# Reshaping a nanobody against a DUF6894 protein

The target was a DUF6894 domain-containing protein from Bradyrhizobium.

Target sequence: MPRYFFHVIHKRRELDREGYELPDEHAAWKEATVTAGQILQGLHGKLTPDREWRMEVVDESRNTLYVLRINAEKRT

Starting nanobody, numbered sequentially along the chain: QVKLEESGGGSVQAGGSLRLSCAASGHISGLLSMGWFRQVPGKEREGVARIRAVTDATWYADSVRDRFTISQDNAKNTVYLQMNSLKLEDTAIYYCTLEIYRPDDGYPIEEVWGQGTQVTVSS

The predicted pose of the binder on its target:
């Protein structure tokens, strides 16, 4: 079963060193969206408007398959 | 102030089976995954298996694939490791771990570690 890696970048790069076995890229995207939702809940409003949060989904060949970016903007 | 309690270690003959359990207690928010590492004395710790808390997506080290099975009971914040067809080289201290996303300052992931439980495989 293919392996996919879910790296998180917010102030620092947190590498997913072992990855996870998932059947395909679609399953990897679903995993990425679930994880992003959990992380947003865990931030409790600490996602600052001037700092991007992103997740990079990478396959075993080191190809970046998806980049999920979350940005906030305060409008005046 | 998350605490981990490992159990199920012990001695077994090669080819045998053991089941490890690890219960997490305390306030747990932002749990991403649970897993197991092991360490042979004089060597670095190595990852054994990991499971995502929501989706049950798993990872296994090549050395344990098809012999070990990780599972979880999310209602009890408990992770299990079923170890079958044990080999002499599986002798190690096994550590339970959690990965928790912290809400503080955007440090994305904290690892919490148990005290370890000894598994000894003899011929």
């Amino acid at each position: 079963m293919p392996r996919y890696f879910f790296h998180v970048i917010h102030k620092r790069r947190e590498l997913d060193r072992e990855g996870y076995e998932l059947p395909d890229e679609h399953a990897a995207w679903k995993e990425a969206t679930v994880t992003a939702g959990q992380i947003l809940q865990g931030l409790h409003g600490k996602l600052t408007p001037d700092r991007e949060w992103r997740m990079e989904v990478v396959d075993e060949s080191r190809n970046t398959l998806y980049v999920l970016r979350i940005n906030a903007e305060k409008r005046t | 102030q998350v605490k981990l309690e490992e159990s199920g270690g012990g001695s077994v003959q090669a080819g045998g089976s053991l089941r490890l359990s690890c219960a997490a207690s305390g306030h747990i928010s932002g749990l991403l995954s649970m897993g197991w590492f092991r360490q042979v004395p004089g060597k670095e710790r190595e990852g054994v298996a990991r499971i995502r808390a929501v989706t049950d997506a798993t990872w296994y080290a090549d050395s344990v694939r098809d012999r070990f099975t990780i599972s979880q009971d999310n209602a009890k914040n408990t992770v299990y490791l079923q170890m079958n067809s044990l080999k002499l080289e599986d002798t190690a201290i096994y550590y339970c771990t959690l990965e928790i996303y912290r809400p503080d300052d955007g440090y994305p992931i904290e690892e919490v570690w148990g005290q370890g439980t000894q598994v000894t495989v003899s011929s």

Every structure and binding outcome here came from computation, and nothing was measured.

## L31Q and W59D

With L31Q and W59D, the binder's predicted engagement with the target was severely impaired. No reliable pose emerged. In CDR1, L31 had hydrogen-bonded to target Q38 through its backbone, while W59 in CDR2 had rested against target R3, E18 and G19. Trading that broad ring for a small acid beside acidic E18 was the likelier problem.

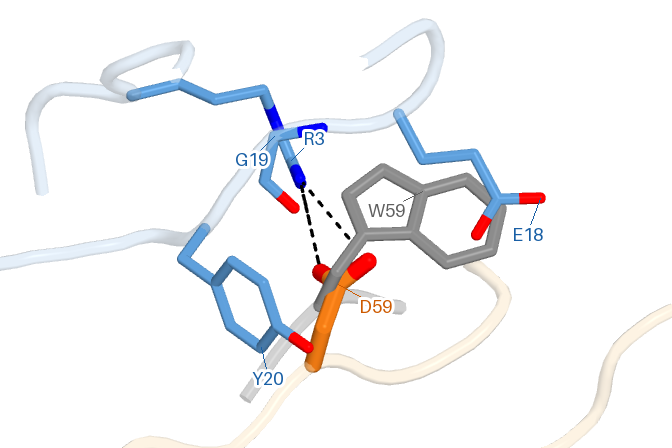
W59D near target R3, E18 and Y20, with the old side chain gray, the new one orange and target residues blue. The close-ups each come from a single predicted structure, whose polar contacts are dashed; a bond that most other predictions lack is treated as absent in the text.

## R52K and W59F

R52K and W59F probably impaired binding. In CDR2, K52 kept arginine's salt bridge to target E31 and hydrogen bond to T35, but lost the hydrogen bond to Y20. F59, lacking tryptophan's ring NH, gave up a hydrogen bond to the target's E18 backbone, along with contact with G19. Either conservative swap could have been responsible.

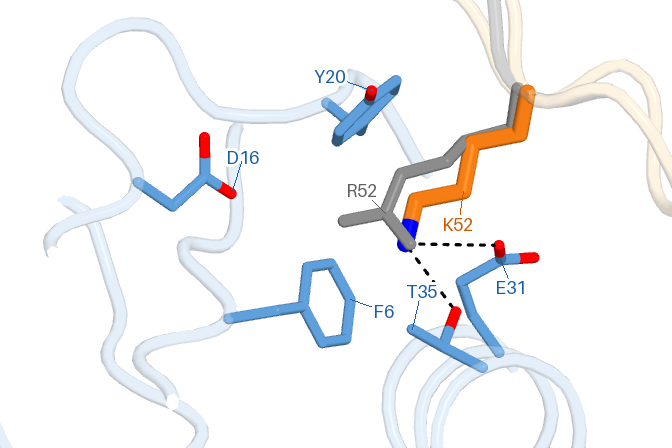
R52K with target D16, Y20, E31 and T35.

## D105R and Y107P

The predicted affinity with D105R and Y107P roughly equaled that of the starting design, which stayed in place. Reversing the charge at 105 removed a salt bridge to target K11, while P107 lay against target R12 as the tyrosine had. Neither original CDR3 side chain seemed essential.

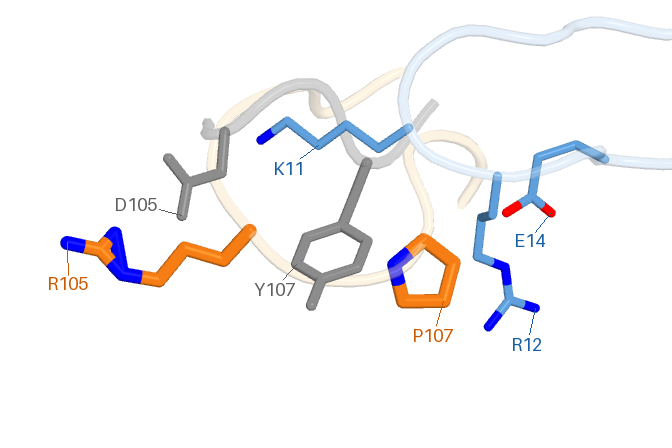
Y107P and D105R near target K11, R12 and E14.

## S33L and R50K

In terms of binding, S33L and R50K presumably left the binder far inferior to the starting design. The model found no convincing placement for it. R50 in CDR2 had formed salt bridges with target D16 and E18 and leaned on Y20, which S33 in CDR1 only grazed. Leucine may have crowded this spot, or lysine may have fitted it poorly.

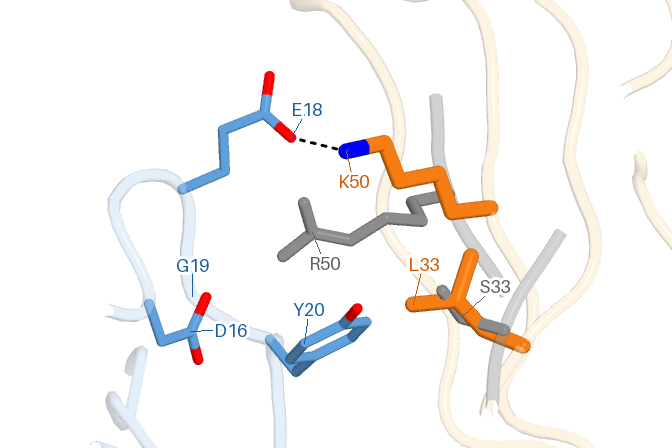
R50K and S33L near target D16, E18 and Y20.

## T58N and P108A

The T58N and P108A substitutions enhanced predicted affinity, and this candidate became the working design. N58 in CDR2 kept the backbone-to-backbone hydrogen bond with target E21, and A108 in CDR3 only brushed target R12 and E14. Framework R65 no longer sat close to the like-charged target R3, but the contacts otherwise did little to explain the gain.

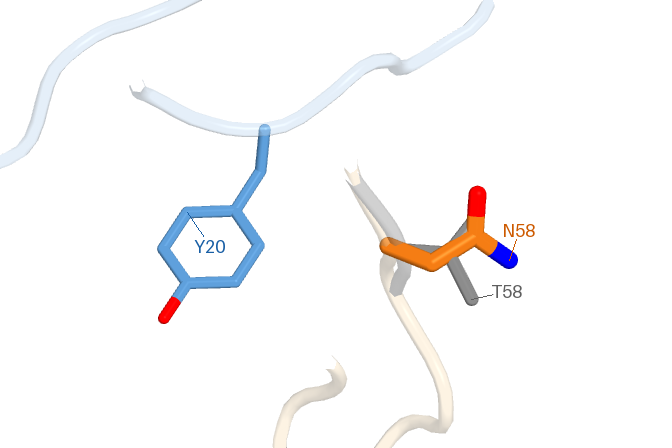
T58N beside target Y20.

## R50S and P103V

Once the binder took on R50S and P103V, its engagement was likely impaired. S50 still hydrogen-bonded to target Y20, but lost arginine's packing against that ring and its salt bridges to D16 and E18. In CDR3, V103 met target L43 just as proline had, pointing to the short serine as the more plausible cause.

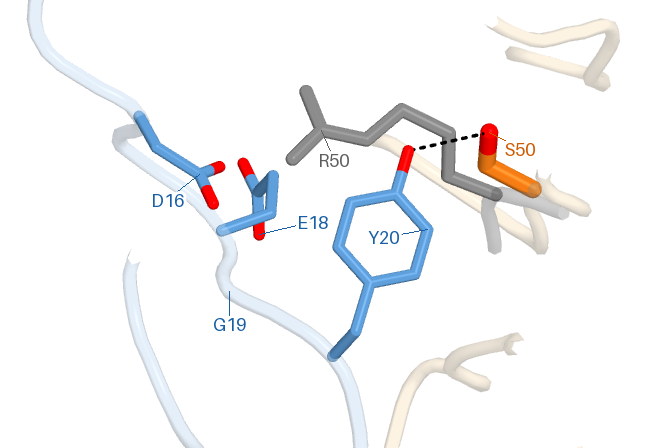
R50S with target D16, E18 and Y20.

## V54Y and A57G

V54Y and A57G probably weakened binding sharply. In CDR2, V54 had sat against V34 and Q38 on the target's helix, whereas the larger tyrosine held only Q38. Glycine removed the methyl group that A57 had pressed against target Y20. New CDR1 contacts appeared, but evidently did not compensate for the looser CDR2 fit.

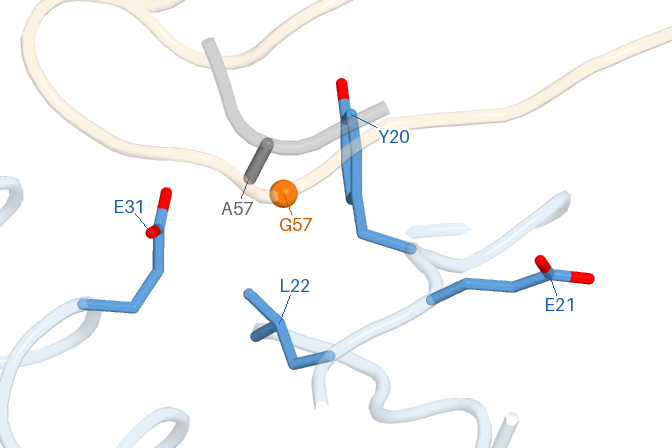
A57G among target Y20, E21, L22 and E31.

## G30N and Y107P

The predicted affinity conferred by G30N and Y107P exceeded that of the working design, and both were carried forward. Where glycine had made no stable contact, N30 in CDR1 nestled against target G42 and hydrogen-bonded to its backbone. Y107, which by then lay against target H10, L43 and K46, gave way to a proline that skimmed R12 and E14, and neighboring A108 gained a backbone hydrogen bond to E14. Either new bond could have helped.

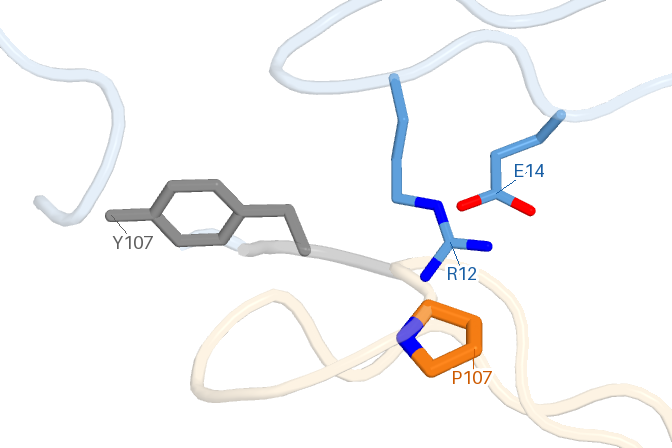
Y107P near target R12 and E14, with the old binder laid onto the new pose.

## P103G and P107Q

For binding, P103G and P107Q presumably put the candidate on par with the working design, and they were not kept. G103 largely lost proline's hold on target L43 and K46, while Q107 remained at the fringe of R12 and E14. Neither CDR3 proline appeared indispensable.

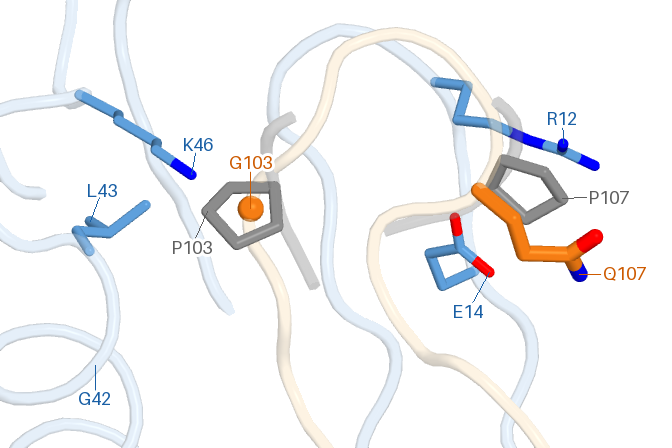
P107Q and P103G with target R12, E14, L43 and K46.

## R52I and E99D

The R52I and E99D substitutions greatly reduced predicted affinity. No dependable pose remained. R52 had lain against target Y20 while pairing its charge with E31, a combination isoleucine cannot offer. E99 in CDR3 had hardly reached Y20, so suspicion fell mainly on the lost arginine.

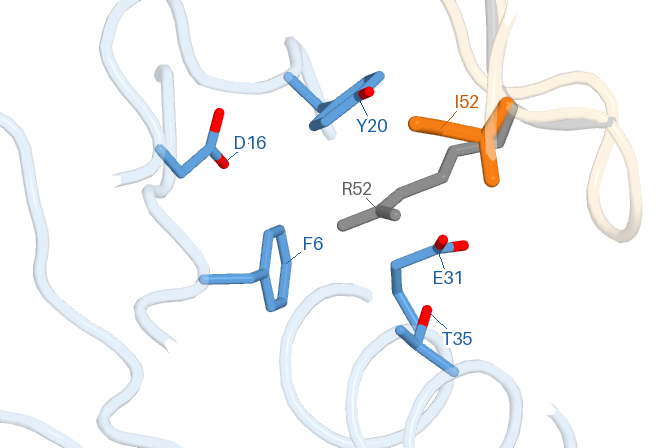
R52I laid onto the earlier design's pose, near target Y20, E31 and T35.

## L32K and R52L

With L32K and R52L, engagement was expected to be badly impaired. Again the binder could not be placed with confidence. Leucine at 52 removed the charge that had paired with target E31, and lysine at 32 put a charge where a hydrophobic CDR1 side chain had rested on target Q38. Both could have hurt.

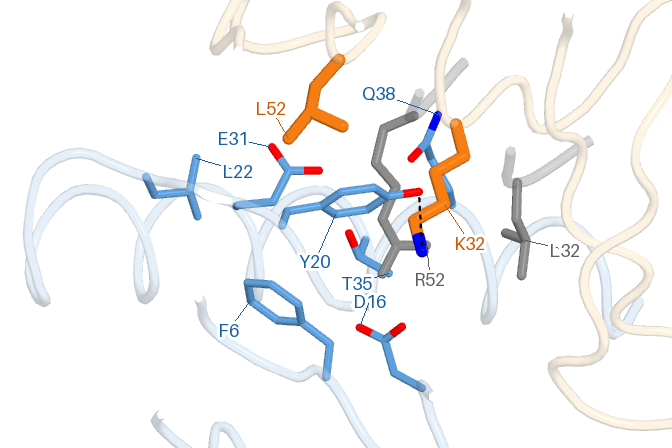
R52L and L32K near target Y20, E31, T35 and Q38.

## W59Q and G106Y

W59Q and G106Y probably impaired binding heavily. W59 had spanned target R3, E18 and E21, but glutamine retained only R3, and binder R65 again sat near that positive residue. Y106 in CDR3 added packing against target R12, while binder P103 lost its grip on K46. The shrunken footprint at 59 seemed the likelier cause.

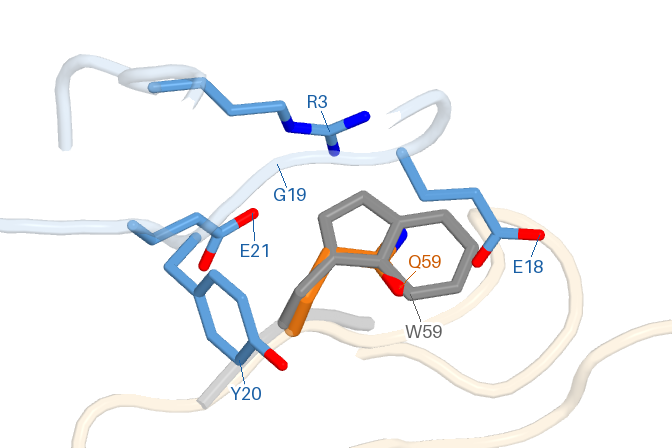
W59Q with target R3, E18, Y20 and E21.

## L31V and R50L

The modelled affinity with L31V and R50L about matched that of the working design, which was retained. V31 preserved the backbone hydrogen bond to target Q38. L50 gave up the salt bridge to target E18 but packed against both E18 and Y20. Set beside the serine result, this suggested that covering Y20 mattered more than charge, though it left the lysine candidate unexplained unless S33L was to blame.

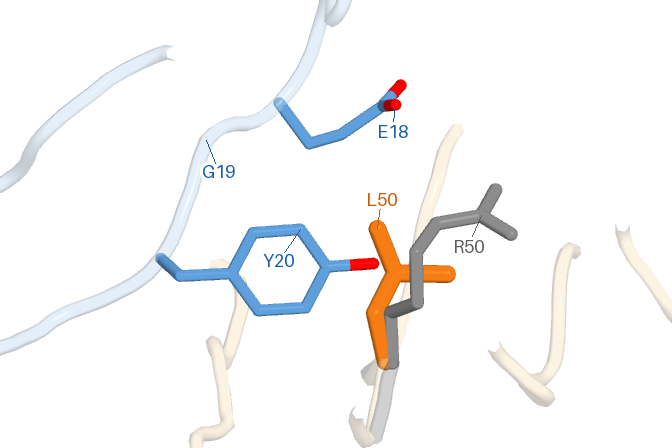
R50L beside target E18, G19 and Y20.

## D105R and G106D

In binding terms, D105R and G106D presumably made the binder superior to the working design, and this candidate replaced it. Position 105 made no lasting contact before or after. D106, however, packed against target K11 and formed a salt bridge with R12, which glycine had only grazed. Farther along CDR3, P107 settled against target E14 and I109 against V8. An acid facing this basic loop was a plausible source of the gain, although it was never tested alone.

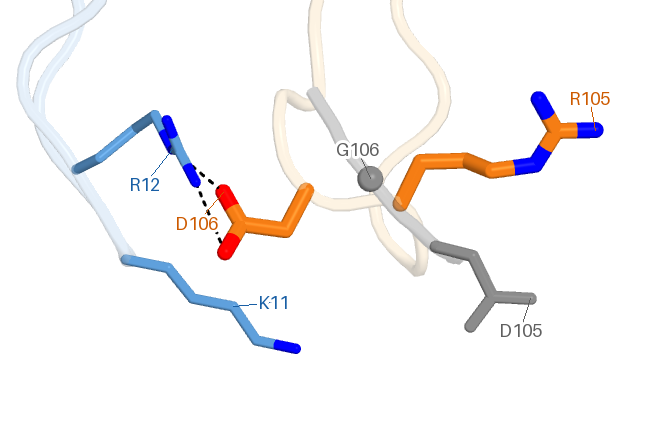
G106D and D105R beside target K11 and R12.

## R52L and T55S

The R52L and T55S substitutions cut predicted affinity steeply. L52 still packed against target Y20 and E31, but could not form the salt bridge. S55 kept threonine's hydrogen bond to E31 while losing its packing on E31 and V34, and binder A57 slipped off Y20. Hydrophobic contact at 52 apparently was not enough, though the missing methyl at 55 may have shared the blame.

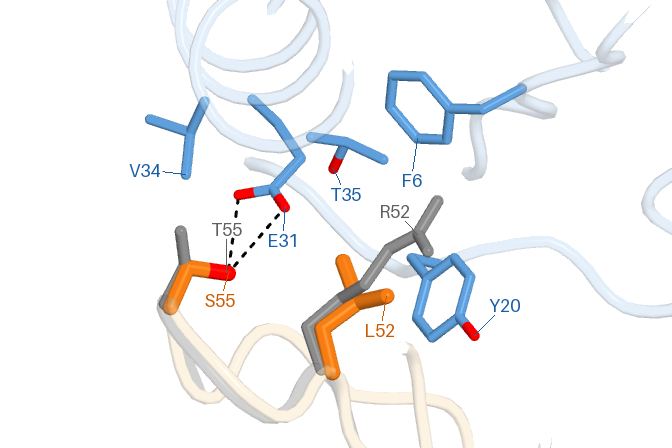
R52L and T55S with target Y20, E31, V34 and T35.

## A57Y and P103Q

When the binder took on A57Y and P103Q, its engagement was likely much impaired. Y57 lay against target L22 and E31 instead of Y20, and neighboring W59 lost contact with E21. Q103 left target L43 for G42 and made a backbone hydrogen bond to K46. Together with the glycine result, this hinted that position 57 suited something alanine-sized.

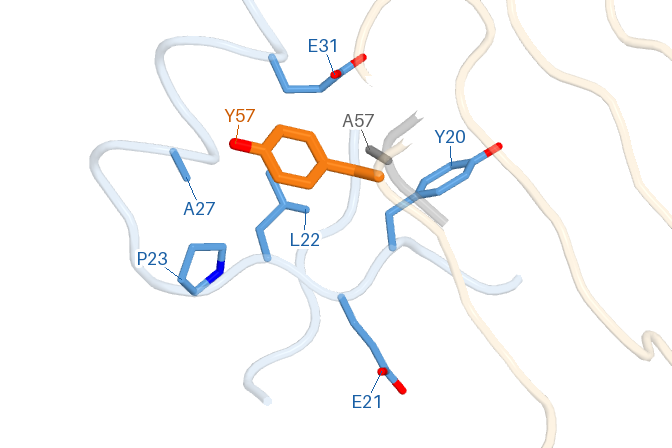
A57Y among target Y20, E21, L22 and E31.

## S33K and W59H

S33K and W59H probably damaged binding severely. K33, like serine, only skirted target Y20. H59 held on to target R3 but lost E18 and E21, much as glutamine had, and CDR3 lost packing against V8 and E14. The smaller ring seemed unable to cover tryptophan's patch, though a cost from lysine could not be excluded.

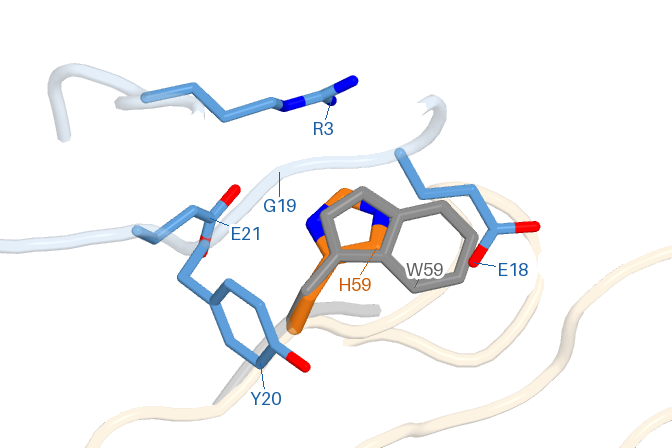
W59H with target R3, E18, Y20 and E21.

## L31A and I109L

The expected affinity with L31A and I109L was about level with that of the working design, so neither was adopted. A31 kept the backbone hydrogen bond to target Q38. L109 reproduced isoleucine's packing against target V8 and E14 and its backbone hydrogen bond to E14. Main-chain bonds like these can survive a change of side chain.

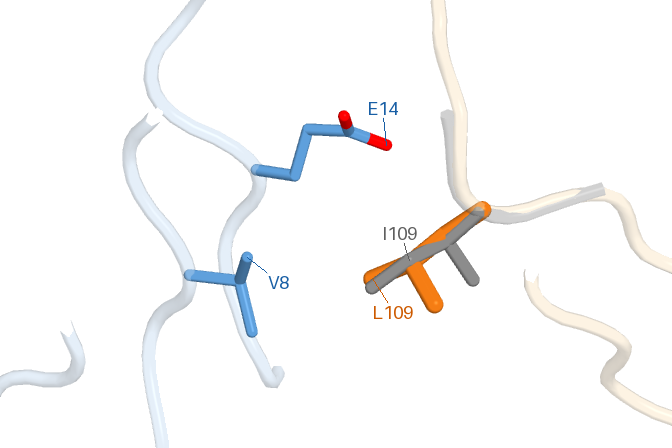
I109L beside target V8 and E14.

## The final design

The best design combined T58N, P108A, G30N, Y107P, D105R and G106D. It was predicted to bind far better than the starting nanobody, although its modelled interface was only moderately confident.

Final sequence: QVKLEESGGGSVQAGGSLRLSCAASGHISNLLSMGWFRQVPGKEREGVARIRAVTDANWYADSVRDRFTISQDNAKNTVYLQMNSLKLEDTAIYYCTLEIYRPDRDPAIEEVWGQGTQVTVSS

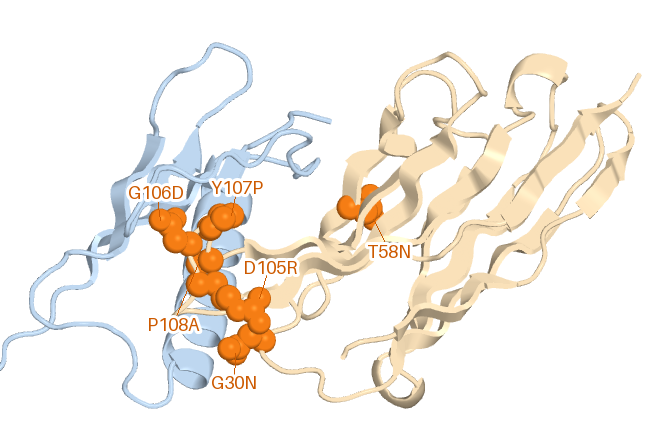
The final complex, with the target pale blue, the binder pale orange and side chains that differ from the start shown as orange spheres.

## What this target wants

The predictions favored an intact CDR2 core around target Y20 and E31. That meant arginine at binder position 52 for both packing and a salt bridge, and tryptophan at 59 to span target R3, E18 and E21. Compact V54 and T55 suited the helix at target V34, while A57 and either arginine or leucine at 50 covered Y20.

Around that core, the models favored asparagine at binder position 30 to bond with the target's G42 backbone, an acid at 106 facing K11 and R12, and isoleucine or leucine at 109 against V8. Binder positions 31, 103, 105 and 107 tolerated some variety.

The predictions argued against replacing binder R52 or W59, even conservatively, resizing A57, or shortening 50 to serine, and more tentatively against enlarging S33 or charging L32. Because substitutions always came in pairs, these single-position preferences remain inferences.